# Mutations of a minibinder against a Bacteroidota adhesin domain-containing protein

The starting design is an 80-residue helical minibinder that rests against strands and loops of an adhesin domain-containing protein from Bacteroidota. All structures and binding outcomes described here are computed predictions, not measurements.

Target sequence: MNILQIKSGKIEIRKDNGSLVRTIGNGDAVSADFNSDQSLVAITTVKGKVEIRKENGSLVRTIGNGDATNARWHGSDIAITTTKGKTELRKENDSLIRTL

Starting binder sequence: SEDFREVRAMREFAELFARVAPEQFRSRSRSERAAWLRGLFRNYVANLRAQGEASPELRNAEVTDEAIERLMRLVRRLAQ

The two are predicted to dock like this:
């Protein structure tokens, strides 16, 4: 299983022995979260976007309304925290399930 | 020192924000900027904690209104 570390906006994927596997994203990340099988990464950017990327770095989709401060996987869905302090639960395809 | 570590984390975040999103900072009202920076900076600090890179000061960091005011001033200066 690999580890995510963020350094100055860069997302580093590392093996548990510390070896760098690769750097992904556009250097604008505040946080990043692996899904359960580590095939996808949910990334919160400084601009408030939530990017879903494959572990190889390829962008799958940008989701949410551009007002995110955090995003974490919840099963196969994504829980996005917004600037209004609410949590939006969204499917990977960006469909809003509910606001909590 | 511990003071330097707290100041360093805030400065590093402000530099990231000012580099990436200066227009978004300038285009929002003061209250919207404060809420935005508070949410993002809390997340940034939480991420440092999860990576084991948070200093003792950052581990108990409740992001205060005063800290956010300092952060807003710093981002404004850096985004000029």
């Amino acid at each position: 299983m690999n580890i995510l570390q963020i350094k100055s906006g860069k997302i580093e994927i590392r093996k548990d022995n510390g070896s760098l596997v690769r750097t992904i994203g556009n250097g604008d990340a505040v946080s990043a979260d692996f899904n359960s099988d580590q095939s996808l990464v949910a990334i919160t950017t400084v601009k408030g976007k939530v990017e879903i990327r494959k572990e190889n770095g390829s962008l799958v989709r940008t989701i949410g309304n551009g007002d995110a401060t955090n995003a974490r996987w919840h099963g196969s869905d994504i829980a996005i925290t917004t600037t209004k302090g609410k949590t939006e639960l969204r499917k990977e395809n960006d469909s809003l399930i509910r606001t909590l | 020192s511990e003071d330097f570590r707290e100041v360093r984390a805030m400065r590093e975040f402000a530099e990231l924000f000012a580099r990436v999103a200066p227009e978004q900072f300038r285009s929002r009202s003061r209250s919207e900027r404060a809420a935005w920076l508070r949410g993002l900076f809390r997340n940034y600090v939480a991420n440092l904690r999860a990576q084991g890179e948070a200093s003792p000061e950052l581990r108990n960091a409740e992001v205060t209104d005063e800290a956010i005011e300092r952060l807003m001033r710093l981002v404004r200066r850096l985004a000029q």

In the binder's first helix, L16, F17 and V20 gather around target V46, while R19 hydrogen-bonds to the backbone of target G27. Q24, in the second helix, lies against target K47. Along the third helix, W36 covers target K47 and T83, L40 meets target V46 and T69, and N43 hydrogen-bonds to target S31, N70 and the T69 backbone. Further on, binder Q51 reaches target Q5 and the I6 backbone.

Each candidate is made from, and compared with, the best design so far, called the baseline. Mutations always refer to the binder.

## F13I

The predicted effect of F13I is strongly negative, and the baseline stays. F13, in the first helix, only grazes target V30, and isoleucine finds no lasting contact. Elsewhere, binder L40 shifts from target V46 toward V30, and Q51 loses its hydrogen bond to the target backbone. So light a contact hardly explains the penalty; the ring may instead support the packing of the binder's helices.

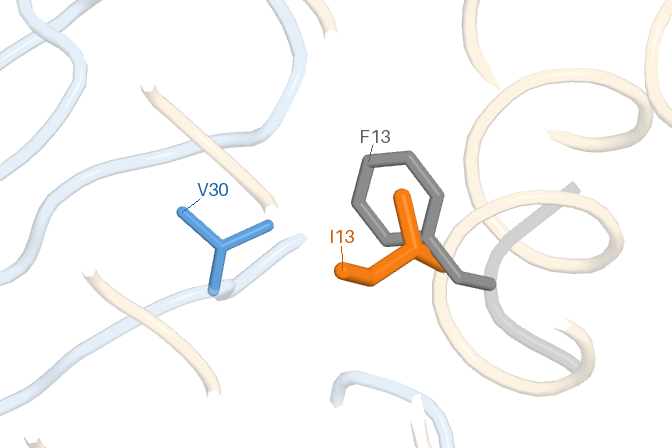
Binder mutation F13I beside target V30, with the old side chain in gray, the new one in orange and target residues in blue. Here and below, any dashes link polar atoms that lie close in one sampled model; the discussion ignores those that don't recur across predictions.

## L16F + L40F

L16F + L40F is heavily disfavored by the calculation and is dropped. In the baseline, L16 sits against target G9 and V46, and L40 against target V46 and T69. With both replaced, no reliable binding arrangement emerges. Rigid rings may crowd the space around target V46, but the mutations cannot be judged separately.

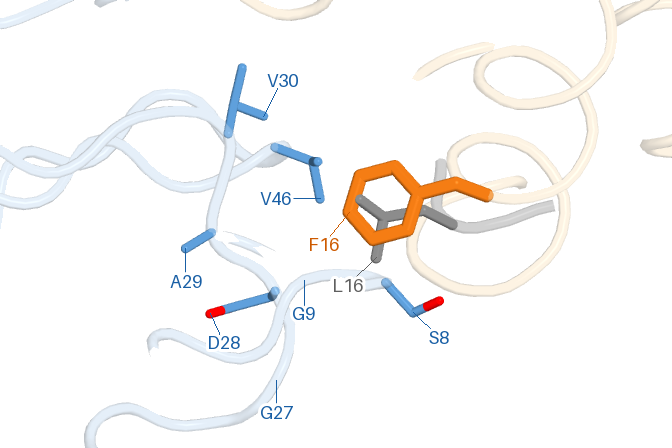
L16F near target S8, G9, G27 to V30, and V46.

## N47Q

With N47Q, predicted binding is much stronger. The asparagine, in the third helix, only skims target I6, V30 and S31. Glutamine settles against target I6 and S31 and hydrogen-bonds to the backbone of target A32. Its extra methylene probably brings the amide within reach of the strand. Binder E53 also gains a salt bridge with target K7. This candidate becomes the baseline.

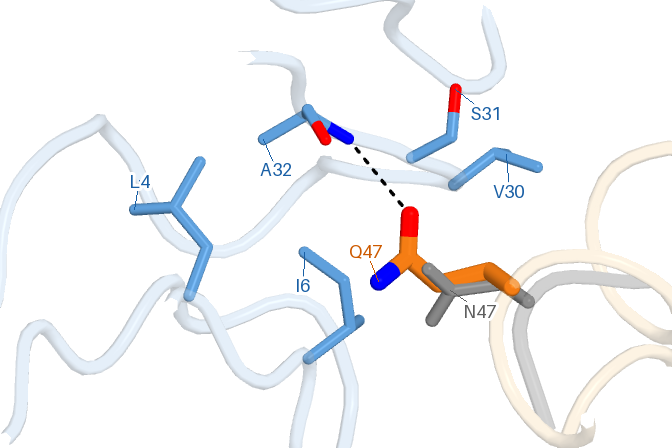
N47Q among target L4, I6, V30, S31 and A32.

## F17Y + A46E

F17Y + A46E is expected to help, and both mutations are carried forward. Tyrosine keeps the contact that F17 makes with target V46. Where A46 has no lasting contact, glutamate extends from the third helix to hydrogen-bond with target N70. Binder N43 meanwhile trades its hydrogen bond to target N70 for one to R72, and W36 reaches target D67. The enlarged polar network is a plausible source of the gain, although neither mutation is tried alone.

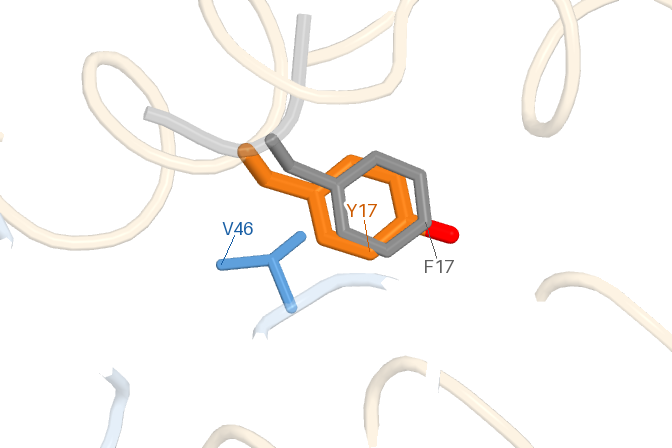
F17Y next to target V46.

## W36S + G39K

Predicted binding is weaker with W36S + G39K, so the baseline is unchanged. W36 spreads across target K47, G48, D67 and T83, whereas serine merely brushes target T69 and T83. One turn along the third helix, lysine lies against target T69, T83 and G85, where glycine offers almost nothing. Binder E46 loses its bond to target N70. A flexible lysine may be poor compensation for the broad indole surface, or may carry a cost of its own.

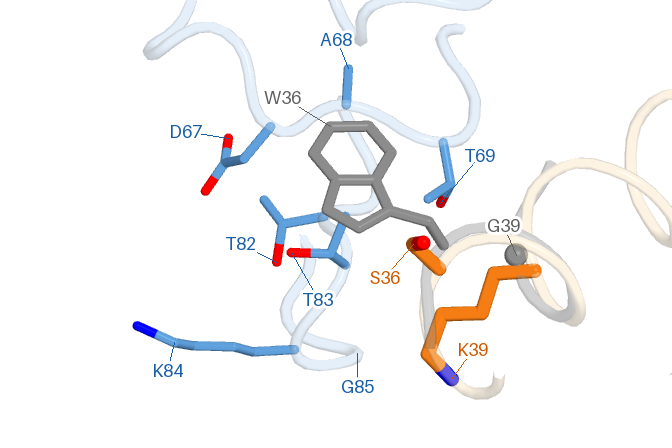
W36S + G39K near target D67 to T69 and T82 to G85.

## N43E + E53F

The calculation strongly disfavors N43E + E53F, and neither mutation is kept. N43 hydrogen-bonds to target S31, R72 and the T69 backbone. Glutamate gives these up for a bond to target N70, which binder E46 no longer engages. Unlike an amide, a carboxylate cannot donate hydrogen bonds, and it may also repel the nearby E46. In the loop after the third helix, phenylalanine removes the E53 salt bridge to target K7 and makes no stable contact. Either loss could matter.

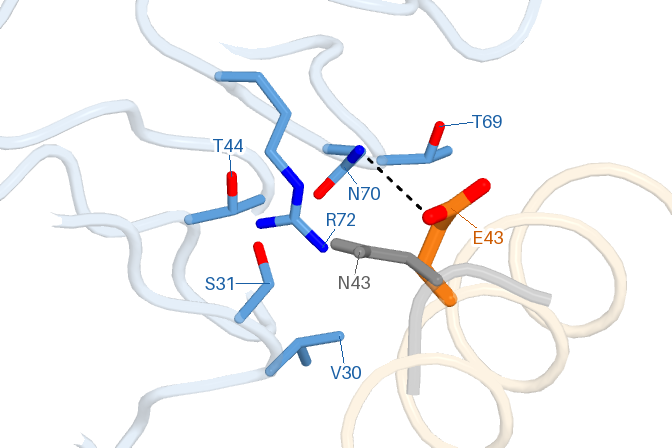
N43E among target V30, S31, T44, T69, N70 and R72.

## A35R + Q51S

A35R + Q51S has a positive predicted effect and gives the new baseline. Arginine, early in the third helix, lies against target T83, which alanine scarcely reaches. Serine keeps the contact of Q51 with target Q5 but loses the bond to the target I6 backbone. Around it, binder Q47 adds a hydrogen bond to the target L4 backbone, E53 meets target Q5, and E46 forms a salt bridge with target R72. The smaller residue may let its neighbors settle closer, though the credit cannot be divided between the mutations.

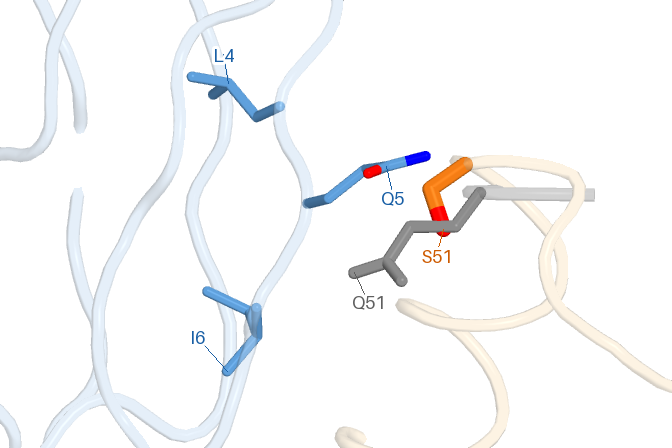
Q51S beside target L4, Q5 and I6.

## L40Y + Q47E

L40Y + Q47E is expected to hurt considerably and is set aside. L40 rests on target T69, while tyrosine also reaches target V30 and V46 and hydrogen-bonds to the backbone of target T45, V46, G48 and A68. Glutamate forms a salt bridge with target R72, abandoning the hold of Q47 on target L4, I6, S31 and A32. Binder N43 also loses its bond to target S31. New contacts need not mean a better fit: the lost amide, a bulky ring, or both may outweigh them.

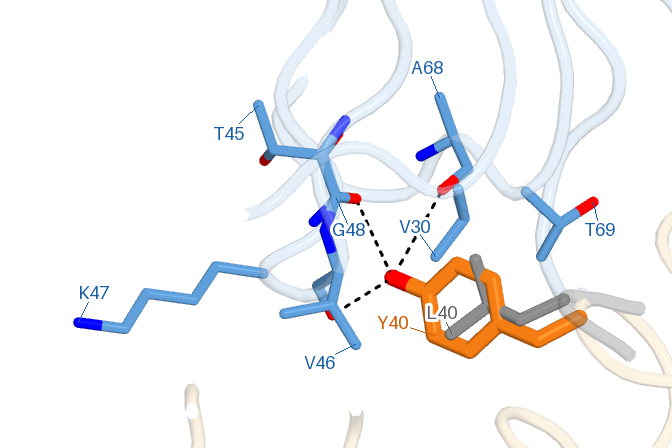
L40Y among target V30, T45 to G48, A68 and T69.

## R35A + S51R

Predicted binding is much weaker for R35A + S51R, which is not retained. Returning to alanine nearly removes the contact with target T83. Arginine at position 51 keeps the contact with target Q5 and adds packing and a backbone hydrogen bond at target L4. However, binder N43 loses its bond to target R72, and E46 its bond to target N70. The long side chain may displace the third helix, although the change at position 35 could contribute.

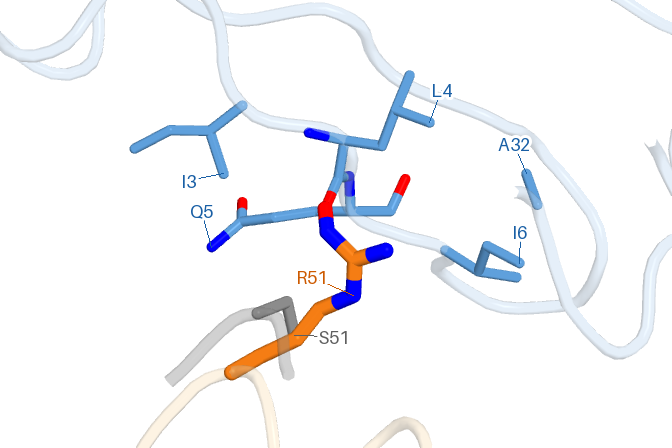
S51R near target I3 to I6 and A32.

## R35Y + E53L

The predicted effect of R35Y + E53L is essentially neutral, and the baseline stands. Tyrosine makes less contact with target T83 than arginine does. Leucine cannot form the E53 salt bridge, but it lies against both target Q5 and K7. Binder S51 gains a backbone hydrogen bond to target Q5, while E46 loses its bond to target N70. Neither R35 nor the salt bridge appears indispensable, though opposing effects could cancel.

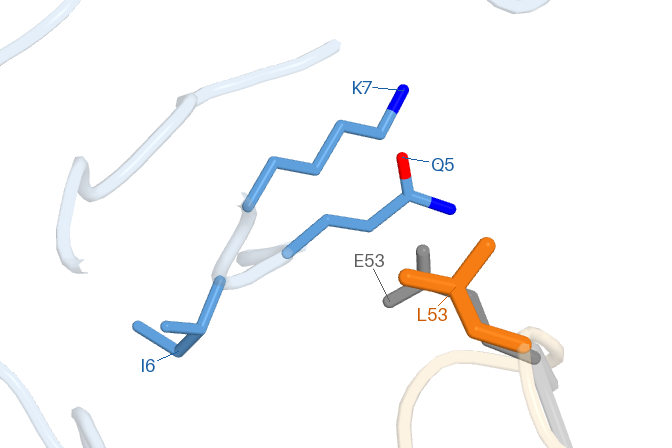
E53L beside target Q5, I6 and K7.

## A21L + G39K

A21L + G39K is disfavored by a wide margin in the calculation and goes no further. A21, in the loop after the first helix, sits at the fringe of target V46 and K47, and leucine makes no lasting contact. Lysine again reaches target T69 and T83, but binder R35 loses target T83, and both Q24 and W36 lose target K47. Added bulk may unsettle this side of the interface. Both candidates containing G39K fare worse, but neither isolates it.

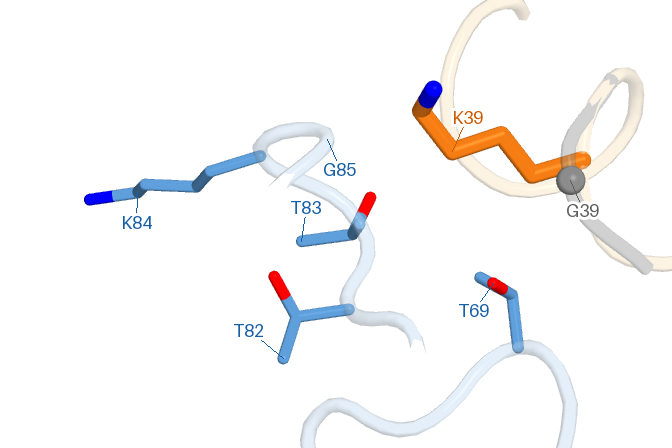
G39K near target T69 and T82 to G85.

## N43M + Q47I

The predicted effect of N43M + Q47I is negative, leaving the baseline in place. Methionine lies against target V30, S31 and N70, and isoleucine against target S31, but the hydrogen bonds of both original amides disappear. Binder E46 also loses its links to target N70 and R72. Nonpolar side chains seem to fill this region without satisfying its polar groups.

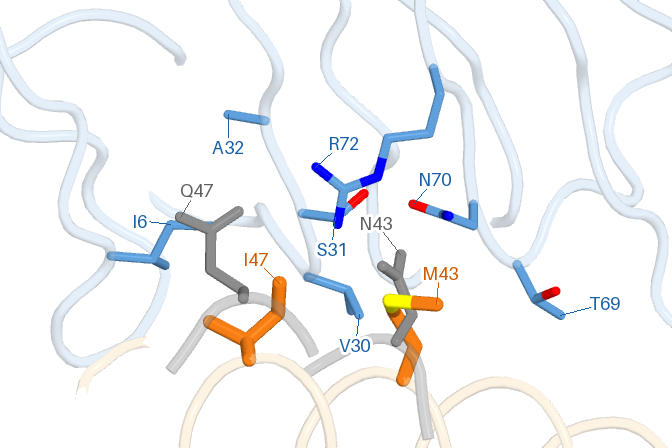
N43M + Q47I among target I6, V30 to A32, T69, N70 and R72.

## F13I + R35T

F13I + R35T is expected to hurt badly and is discarded. In the baseline, F13 rests on target V30 and R35 on target T83; the candidate has no dependable modelled pose. F13I alone is strongly disfavored in the starting design, so it may be largely responsible, while the part played by threonine remains unknown.

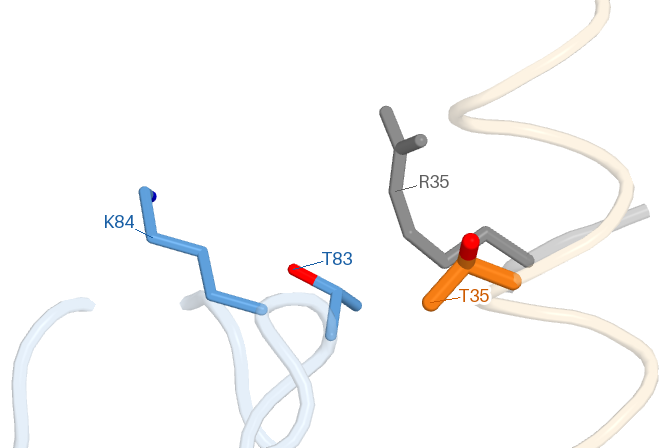
R35T beside target T83 and K84.

## Y44I + E53W

For Y44I + E53W, predicted binding is far weaker, and the baseline is retained. Y44, in the third helix, makes only glancing contact with target V30, while E53 engages target Q5 and K7. The calculation cannot place this candidate with confidence, so no new contacts can be read and neither mutation can be singled out.

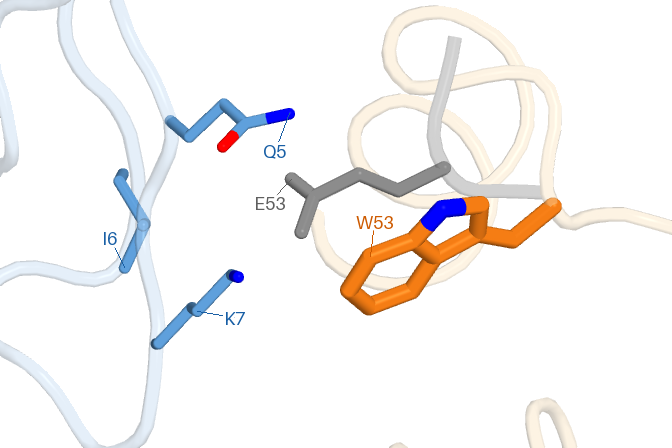
E53W near target Q5, I6 and K7.

## Y44S

The calculation disfavors Y44S strongly, and tyrosine is kept. Both residues only graze target V30, so direct contact does not explain the result. Binder N43 and E53 gain hydrogen bonds to target N70 and Q5, respectively, but E46 loses target N70 and R72, and Q47 loses its bond to the target L4 backbone. Tyrosine may brace the helix that presents these residues.

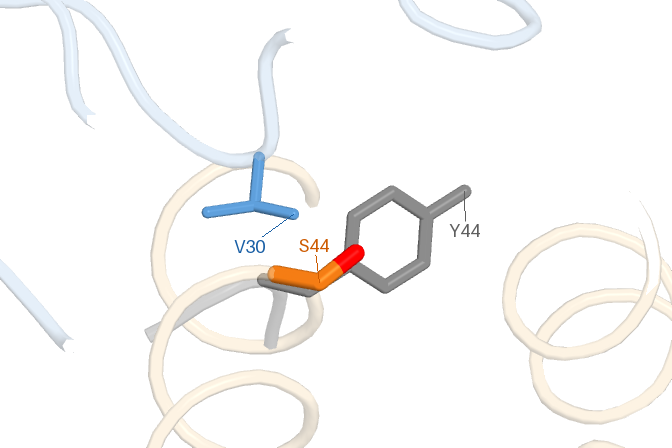
Y44S next to target V30.

## R19Q + Y44F

R19Q + Y44F has a large negative predicted effect and is not adopted. R19 hydrogen-bonds to the backbone of target S8 and G27, whereas the shorter, neutral glutamine makes no lasting contact. Phenylalanine, like tyrosine, hardly meets target V30. Binder N43 loses its bond to target R72, and E46 loses target N70 and R72. The cause may be the missing arginine anchor, the missing tyrosine hydroxyl, or both.

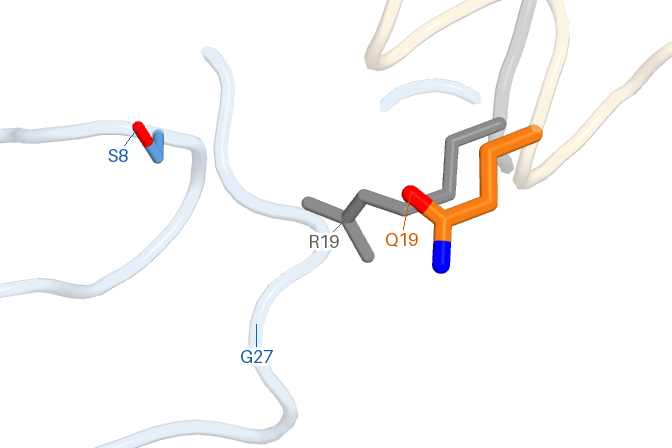
R19Q near target S8 and G27.

## Final design

The best design carries F17Y + A35R + A46E + N47Q + Q51S. Its predicted binding is much stronger than that of the starting design, and its interface is modelled with confidence.

Final binder sequence: SEDFREVRAMREFAELYARVAPEQFRSRSRSERARWLRGLFRNYVEQLRASGEASPELRNAEVTDEAIERLMRLVRRLAQ

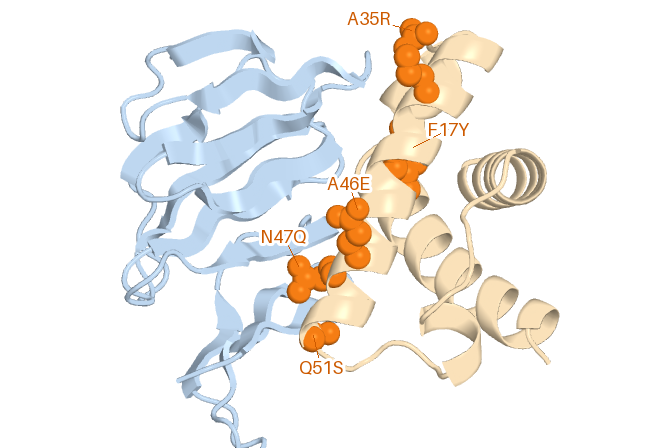
The whole final complex, with the target in pale blue, the binder in pale orange and side chains that differ from the start as orange spheres.

## What the predictions favor

The predictions favor a polar face on the binder's third helix. Glutamine at position 47, which reaches the backbone of target L4 and A32, has the clearest support. Beside it, N43 and E46 engage target S31, T69, N70 and R72, and a small serine suits position 51.

The favored design pairs this face with close packing: L16, Y17 and V20 around target V46, L40 on target T69, and the broad W36 ring from target K47 to T83. R19 anchors it to the target backbone at S8 and G27. Binder F13 and Y44 are best preserved despite their light contacts, while positions 35 and 53 appear to allow some variation.

The calculations argue against F13I and Y44S directly. On evidence from paired mutations only, they also discourage acidic or nonpolar replacements for the amides at 43 and 47, rings at 16 and 40, shorter side chains at 19 and 36, and added bulk at 21, 39 and 51.